# Reshaping a minibinder against a Methylococcus lysozyme inhibitor domain

The starting design was a 94-residue helical minibinder, modelled against a C-type lysozyme inhibitor domain-containing protein from Methylococcus. Its fourth helix lay across a target strand and the adjoining glycine-rich loop, with nearby helices contributing at the edges.

Target sequence: MKSIAGLLALGLVPAVSHAAASHCTAEEKTVFSCSVGEKIVSVCASKELSPTAGSIQYRFGPEGHPEIKLPDPAAHPANSVKGETLMYSGGGGAFLRFSKGEYNYVVYTGSGKGWKKDGVVVDKGGKLIANFRCKGAPVSELGPDFFQGSGTPEDEREFDIP

Starting design: DDDIEFLLRLIRYIRDEEYKEFFLYFLERIRGDERFRVLLRQLRRDFFERVGGNSDDRRRIRRALRDFFWRLIRRFPDEFREFLRDRFRFRFPR

Here is the predicted structure of the unmutated complex.
């Protein structure tokens, strides 16, 4: 029994594929997501998100098994993340920085003359530890409208996409 | 036009010639485009919401203009590509 009913079941399969690689649930909004090697980086937010309500969380790990969640539990952007737009010759970008101790997890998207780069940088006290590049175009809402609509504070620390 | 004059006033605070050239280039080419006018009104709103408080410093102005730039290049990608082509042709090495 897989003719038309199979297509409806395959509708579930395309929905899984169309959800793209993501650690966000159906009850959440995907702010950023992409595959990085064998793992997935996602930034997930509550469906209702305003400058005074809602929550955000960075998730990183294999599908179905996020190994890192920041903040944990999820918290409002004003208390957990900082973000900024970037300007480059021939383009521009944006980033979100999630911090835990000396470690920073900086989700970024950007483009310039002859390049496009999306991913996550991990640094310890400003020293680059790792840079995980997206395998393809990410799902991304990073930018000034998201920062303003979510109450994400400005980041006074510089960031340059590696 | 109040919104255009507002942008022109903010441009005077810009010291980076690339930013200034960018905004003047777009203003000349698309000032009549309603989508551009929507972004100008947003720049004005963003400026007053961000400039309030204890500082009117150039950093906050620069940030408002950078966010405006970010929106412009996404809303007008063909015009931005044309700007890069024209500017690249006349750009000198440092």
């Amino acid at each position: 029994m897989k003719s038309i009913a199979g297509l409806l079941a395959l509708g579930l399969v395309p929905a899984v594929s169309h959800a793209a690689a993501s650690h966000c649930t159906a009850e959440e909004k995907t702010v950023f997501s992409c595959s990085v090697g064998e793992k997935i980086v996602s930034v997930c937010a509550s469906k209702e998100l305003s400058p005074t309500a809602g929550s955000i969380q960075y998730r990183f790990g294999p599908e179905g098994h996020p190994e890192i969640k920041l903040p944990d539990p999820a918290a409002h952007p004003a208390n957990s993340v900082k973000g900024e737009t970037l300007m480059y010759s021939g383009g521009g970008g944006a980033f979100l920085r999630f911090s835990k101790g000396e470690y920073n997890y900086v989700v970024y998207t950007g483009s310039g003359k002859g390049w496009k780069k999306d991913g996550v940088v991990v640094d310890k006290g400003g020293k680059l530890i790792a840079n995980f590049r997206c395998k393809g175009a990410p799902v991304s809402e990073l930018g000034p409208d998201f920062f303003q609509g979510s109450g994400t504070p400005e980041d006074e620390r510089e960031f340059d996409i590696p | 036009d109040d919104d255009i004059e507002f942008l022109l006033r903010l441009i005077r605070y810009i010291r980076d010639e690339e930013y200034k050239e960018f905004f003047l280039y777009f203003l000349e080419r698309i000032r009549g485009d309603e989508r551009f006018r929507v972004l100008l009104r947003q720049l004005r709103r963003d400026f007053f919401e961000r400039v309030g408080g204890n500082s009117d410093d150039r950093r906050r102005i620069r940030r408002a203009l950078r966010d405006f730039f970010w929106r412009l290049i996404r809303r007008f990608p063909d015009e931005f590509r044309e700007f890069l082509r024209d500017r690249f042709r006349f750009r000198f090495p440092r």

All structures and binding outcomes here were computed, and none was measured. Each candidate carried one or two swaps in the template, meaning the best design so far.

## Helix 4 and its neighbors

The first candidate was R71K + F80W. Binder Arg71 had packed against target Pro144 and formed a salt bridge with Asp145, while binder Phe80 rested on target Gly90 and Gly91. Predicted affinity decreased sharply, and no reliable binding mode emerged. Lysine may not have reproduced arginine's reach, or tryptophan may have crowded the loop.

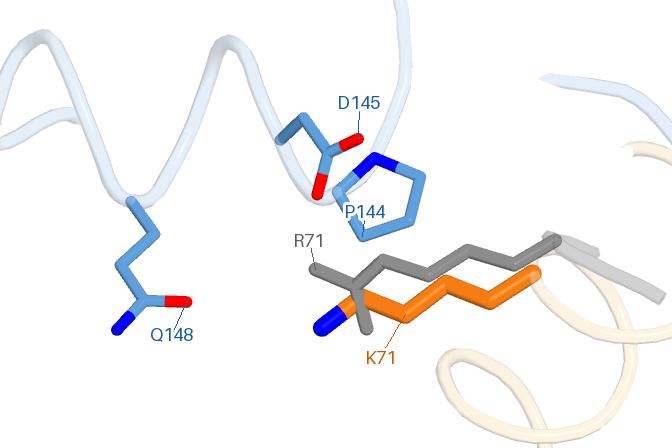
R71K beside target Pro144, Asp145 and Gln148, with the old side chain gray, the new one orange and target residues blue. Dashes in these pictures mark polar contacts in a single prediction; the description keeps to bonds found in a majority of the models.

D46Q + I73T altered binder Asp46, hydrogen-bonded from helix 3 to target Gln148, and binder Ile73, which lay against target Gly91. This candidate was a poorer predicted binder. Gln46 only grazed Gln148, and the smaller, polar Thr73 made no lasting contact. Either loss could have been responsible.

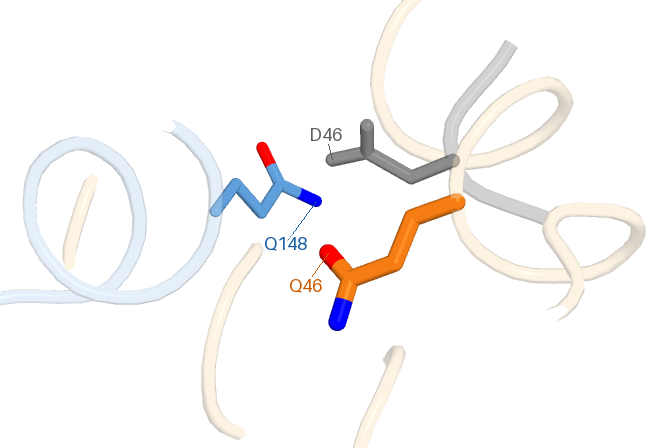
D46Q near target Gln148.

D67E lengthened a helix 4 residue that had hydrogen-bonded to target Thr85 and touched Pro144. The swap was predicted to be strongly deleterious, leaving the binder's placement uncertain. Since the charge was unchanged, the extra methylene probably put the carboxylate out of position.

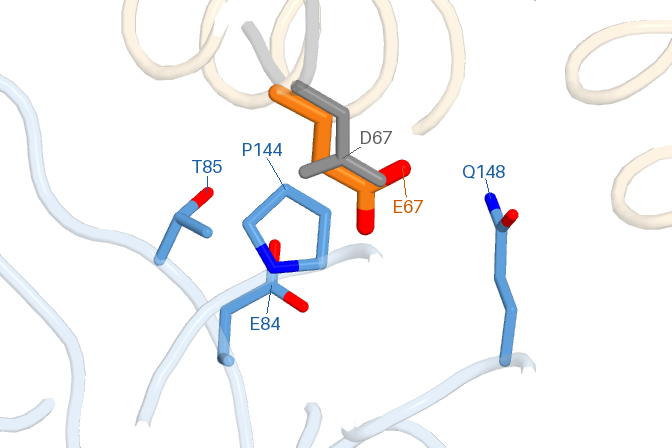
D67E with target Glu84, Thr85, Pro144 and Gln148.

R63E + D67K reversed two charges. Binder Arg63 had formed salt bridges with target Glu84 and Glu154, and binder Asp67 had bonded to target Thr85. The pair was predicted to destabilize the complex severely, and no dependable pose remained. Glu63 would likely repel the target's acids, while Lys67 could not accept a hydrogen bond through its side chain.

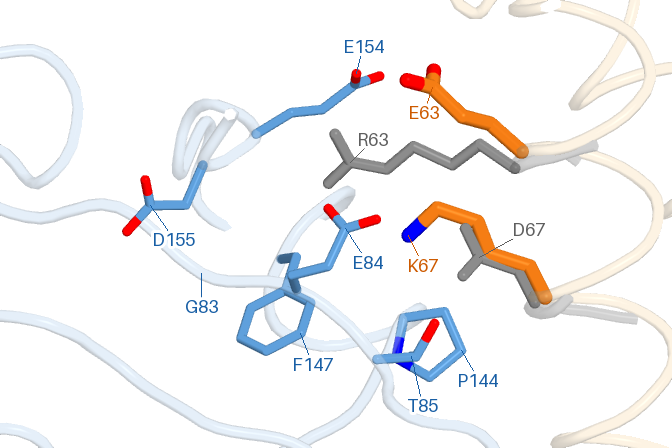
R63E + D67K laid onto the earlier design's pose, near target Glu84, Thr85, Pro144 and Glu154.

## Along helices 4 and 5 and the preceding loop

S55P changed a binder loop serine that had no persistent target contact. It was predicted to be neutral. Proline also stayed clear of the target, so any stiffening of the loop apparently mattered little.

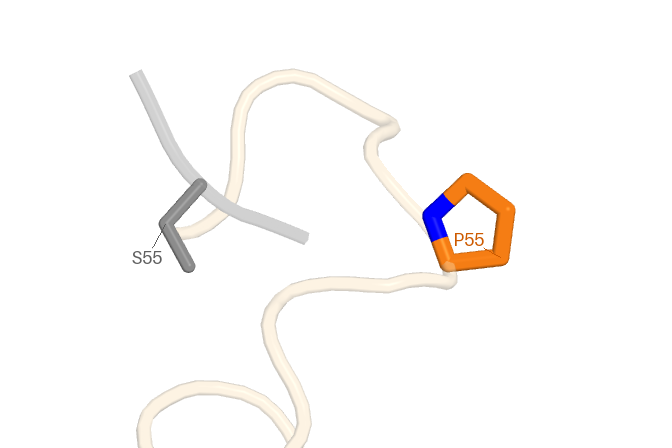
S55P, with the old binder laid onto the new pose and no target residue near enough to draw.

In R66H + F69Y, binder Arg66 had lain along target Glu84 through Met87, with a salt bridge to Glu84, and binder Phe69 had touched target Met87 and Gly91. Predicted affinity hardly moved. His66 contacted only Met87, while Tyr69 kept the ring's packing and added hydrogen bonds to the backbone of target Tyr88 and Gly91. A gain may have offset a loss, or both swaps may have mattered little. The template stayed unchanged.

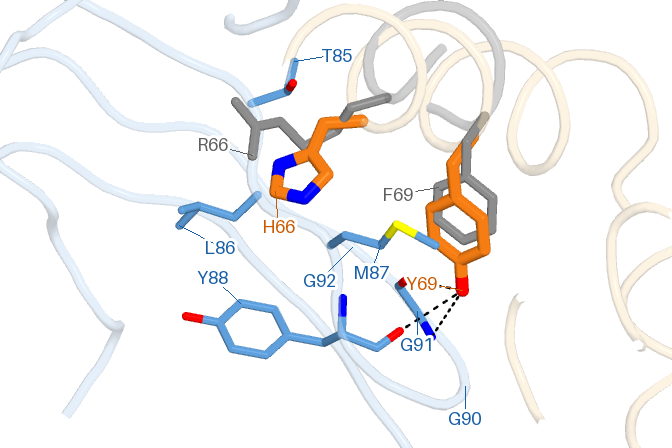
R66H + F69Y along target Thr85 to Tyr88 and Gly90 to Gly92.

F80L removed the helix 5 ring that covered target Gly90 and Gly91. The result was a comparable predicted binder. Leu80 merely brushed Gly90, suggesting that full aromatic coverage was unnecessary here.

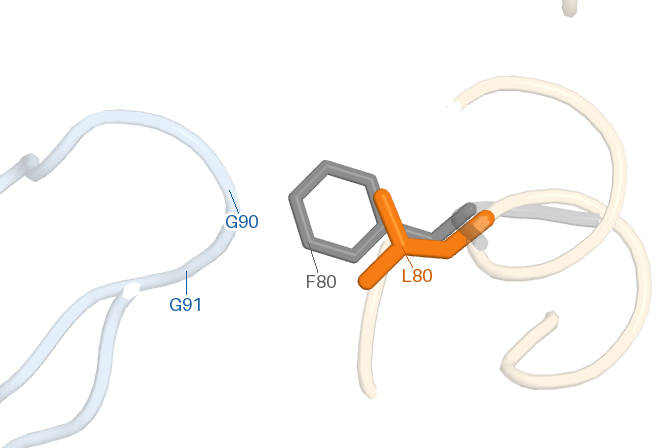
F80L beside target Gly90 and Gly91.

R59K replaced the binder arginine paired with target Glu156. The predicted effect was neutral, although Lys59 scarcely reached Glu156. That salt bridge probably contributed little, as is common for exposed ion pairs.

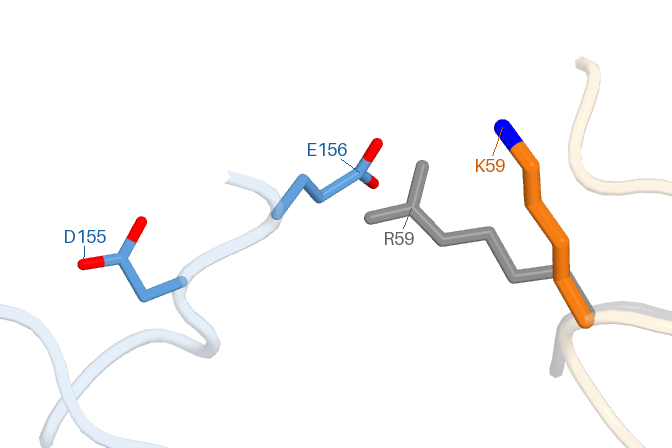
R59K near target Asp155 and Glu156.

D67S shortened the binder aspartate that met target Thr85 and Pro144. Predicted affinity fell steeply, and the binder found no convincing pose. With both glutamate and serine faring badly, the site seemed to require aspartate's particular length and carboxylate.

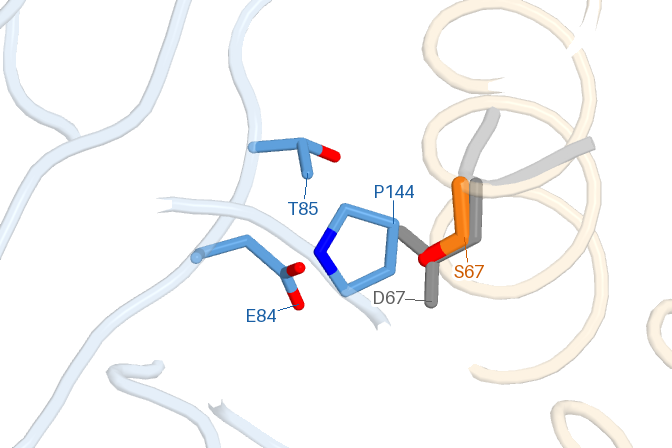
D67S with target Glu84, Thr85 and Pro144.

F69L + R71H changed the binder ring on target Met87 and Gly91, along with the arginine at target Pro144 and Asp145. This was a far poorer predicted binder, with no trustworthy interface to inspect. Histidine, short and mostly uncharged, was unlikely to preserve the salt bridge, but losing the Phe69 ring could also have contributed.

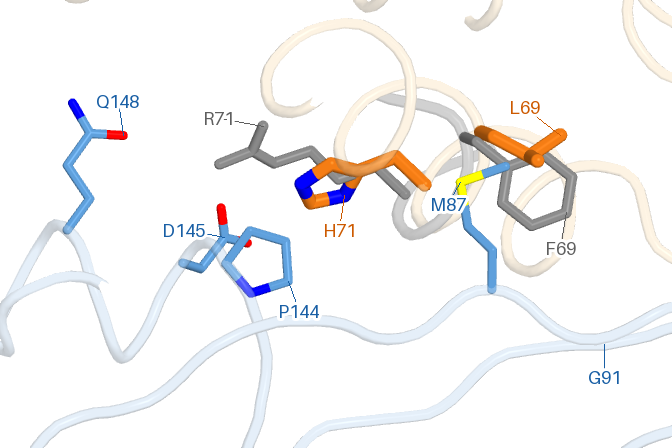
F69L + R71H with target Met87, Gly91, Pro144, Asp145 and Gln148.

D57N removed a charge from a helix 4 position with no regular target contact. Predicted affinity was essentially unchanged, and Asn57 stayed off the interface too. Elsewhere, binder Gln42 gained a hydrogen bond to target Gln148 and binder Phe92 met target Ser89, while binder Phe88 left target Lys113. These shifts evidently made little net difference.

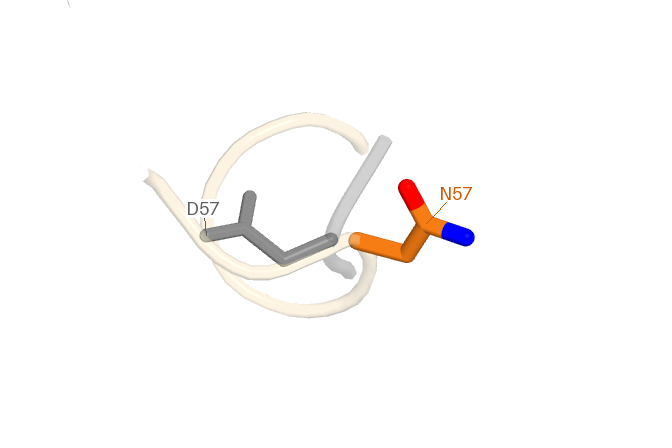
D57N, with no target residue close enough to show.

## Helix 2 and the face of helix 4

Y19I exchanged a helix 2 tyrosine, packed against target Met87, for a branched aliphatic residue. The swap was predicted to be neutral and was not kept. Ile19 touched target Met87 and Tyr88, while binder Arg63 lost its salt bridge to target Glu84. Nonpolar packing seemed sufficient at position 19.

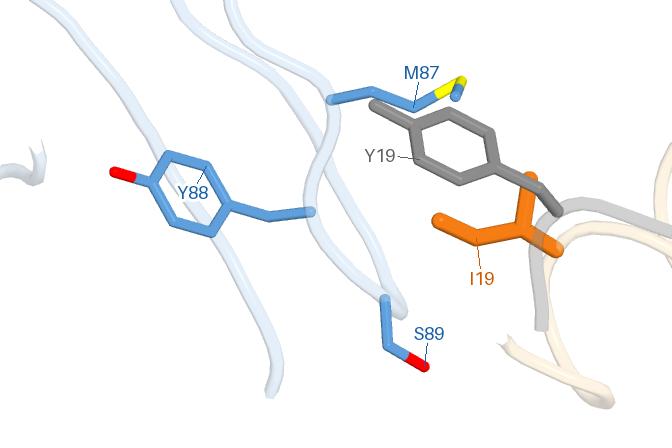
Y19I near target Met87, Tyr88 and Ser89, with the old binder laid onto the new pose.

E18D + R71Y shortened binder Glu18, which just reached target Ser89, and replaced the arginine engaging target Pro144 and Asp145. The combination was predicted to be highly deleterious, and its pose was unresolved. Tyrosine could not supply a positive charge for Asp145, although a contribution from Asp18 could not be excluded.

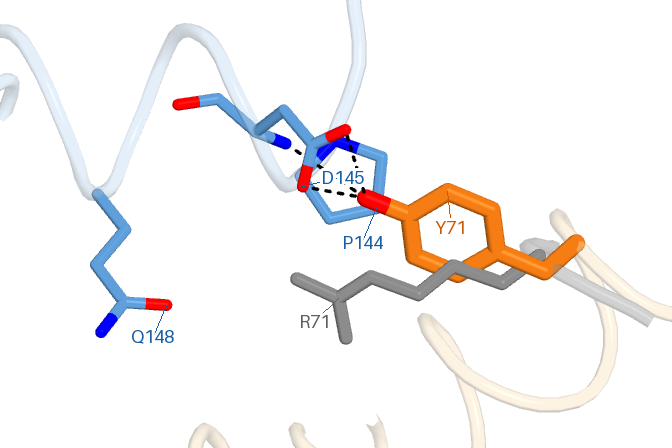
R71Y beside target Pro144, Asp145 and Gln148.

R71Q changed the same arginine at target Pro144 and Asp145, this time alone. It was predicted to destabilize the complex greatly, again without a credible pose. Altering Arg71 was therefore enough to disrupt the modelled interface. Its long reach and charged guanidinium probably both mattered, consistent with all the earlier replacements.

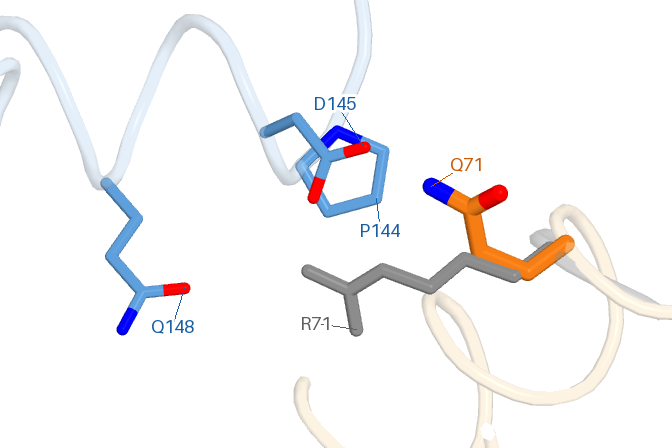
R71Q laid onto the earlier design's pose, near target Pro144, Asp145 and Gln148.

R66A trimmed the binder arginine that ran along target Glu84 through Met87 and paired with Glu84. Predicted affinity increased, and this candidate became the template. Ala66 packed against target Thr85 and Met87. Binder Arg59 gained a hydrogen bond to the backbone of target Glu156, while binder Phe88 lost contact with target Lys113. Small, helix-favoring alanine may have let the helix settle against the strand, which the bulkier histidine might not have allowed.

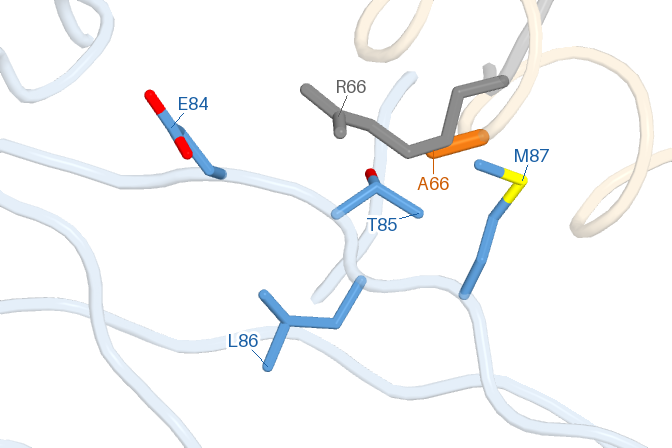
R66A against target Glu84, Thr85, Leu86 and Met87.

Y19I + F69Y was made on the Ala66 template, where binder Tyr19 touched target Met87, Tyr88 and Ser89, and binder Phe69 touched target Met87. The pair was predicted to be beneficial and was carried forward. Ile19 retained those contacts, while Tyr69 added packing on target Gly91 and hydrogen bonds to the backbone of Tyr88 and Gly91. Binder Leu65 also reached target Met87 and binder Trp70 reached target Leu142, though binder Arg59 stopped packing against target Glu156. Both swaps had appeared in neutral candidates, so the benefit may have depended on their combination or on Ala66, and neither could be credited alone.

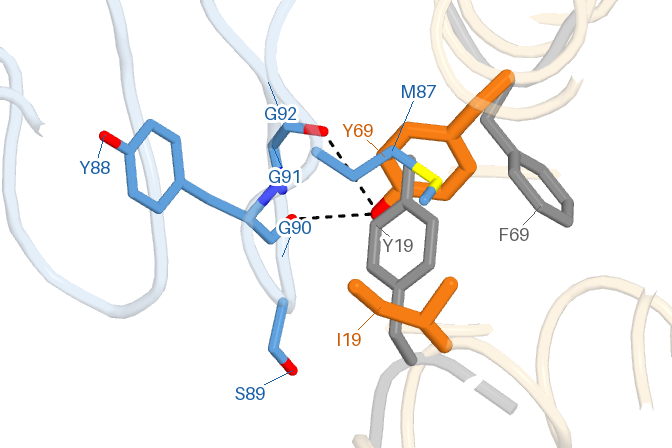
Y19I + F69Y along target Met87 through Gly92.

## The whole interface

The best design, Y19I + R66A + F69Y, was a far better predicted binder than the start and had a confidently modelled interface.

Final design: DDDIEFLLRLIRYIRDEEIKEFFLYFLERIRGDERFRVLLRQLRRDFFERVGGNSDDRRRIRRALADFYWRLIRRFPDEFREFLRDRFRFRFPR

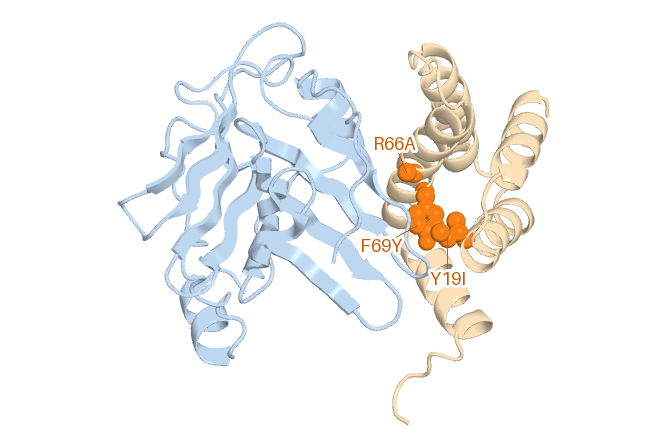
The final complex, with the target pale blue, the binder pale orange and side chains differing from the start as orange spheres.

The predictions favored keeping binder Asp67 at target Thr85 and binder Arg71 at target Pro144 and Asp145. Every candidate that replaced either fared far worse, making even conservative swaps there the clearest thing to avoid. Between them, binder Trp70, which was never varied, packed against target Thr85 and the stretch from Leu142 to Pro144.

Around target Met87, the predictions favored a small residue at binder position 66, together with an aliphatic one at 19 and a tyrosine at 69 that could bond to the loop's backbone. Evidence from paired swaps more tentatively supported keeping binder Arg63 facing target Glu84 and Glu154, binder Asp46 at target Gln148, and binder Ile73 on target Gly91. Binder positions 55, 57, 59 and 80 tolerated the swaps tried. Overall, the modelled target preferred precisely placed polar groups and close nonpolar packing over simply having more salt bridges.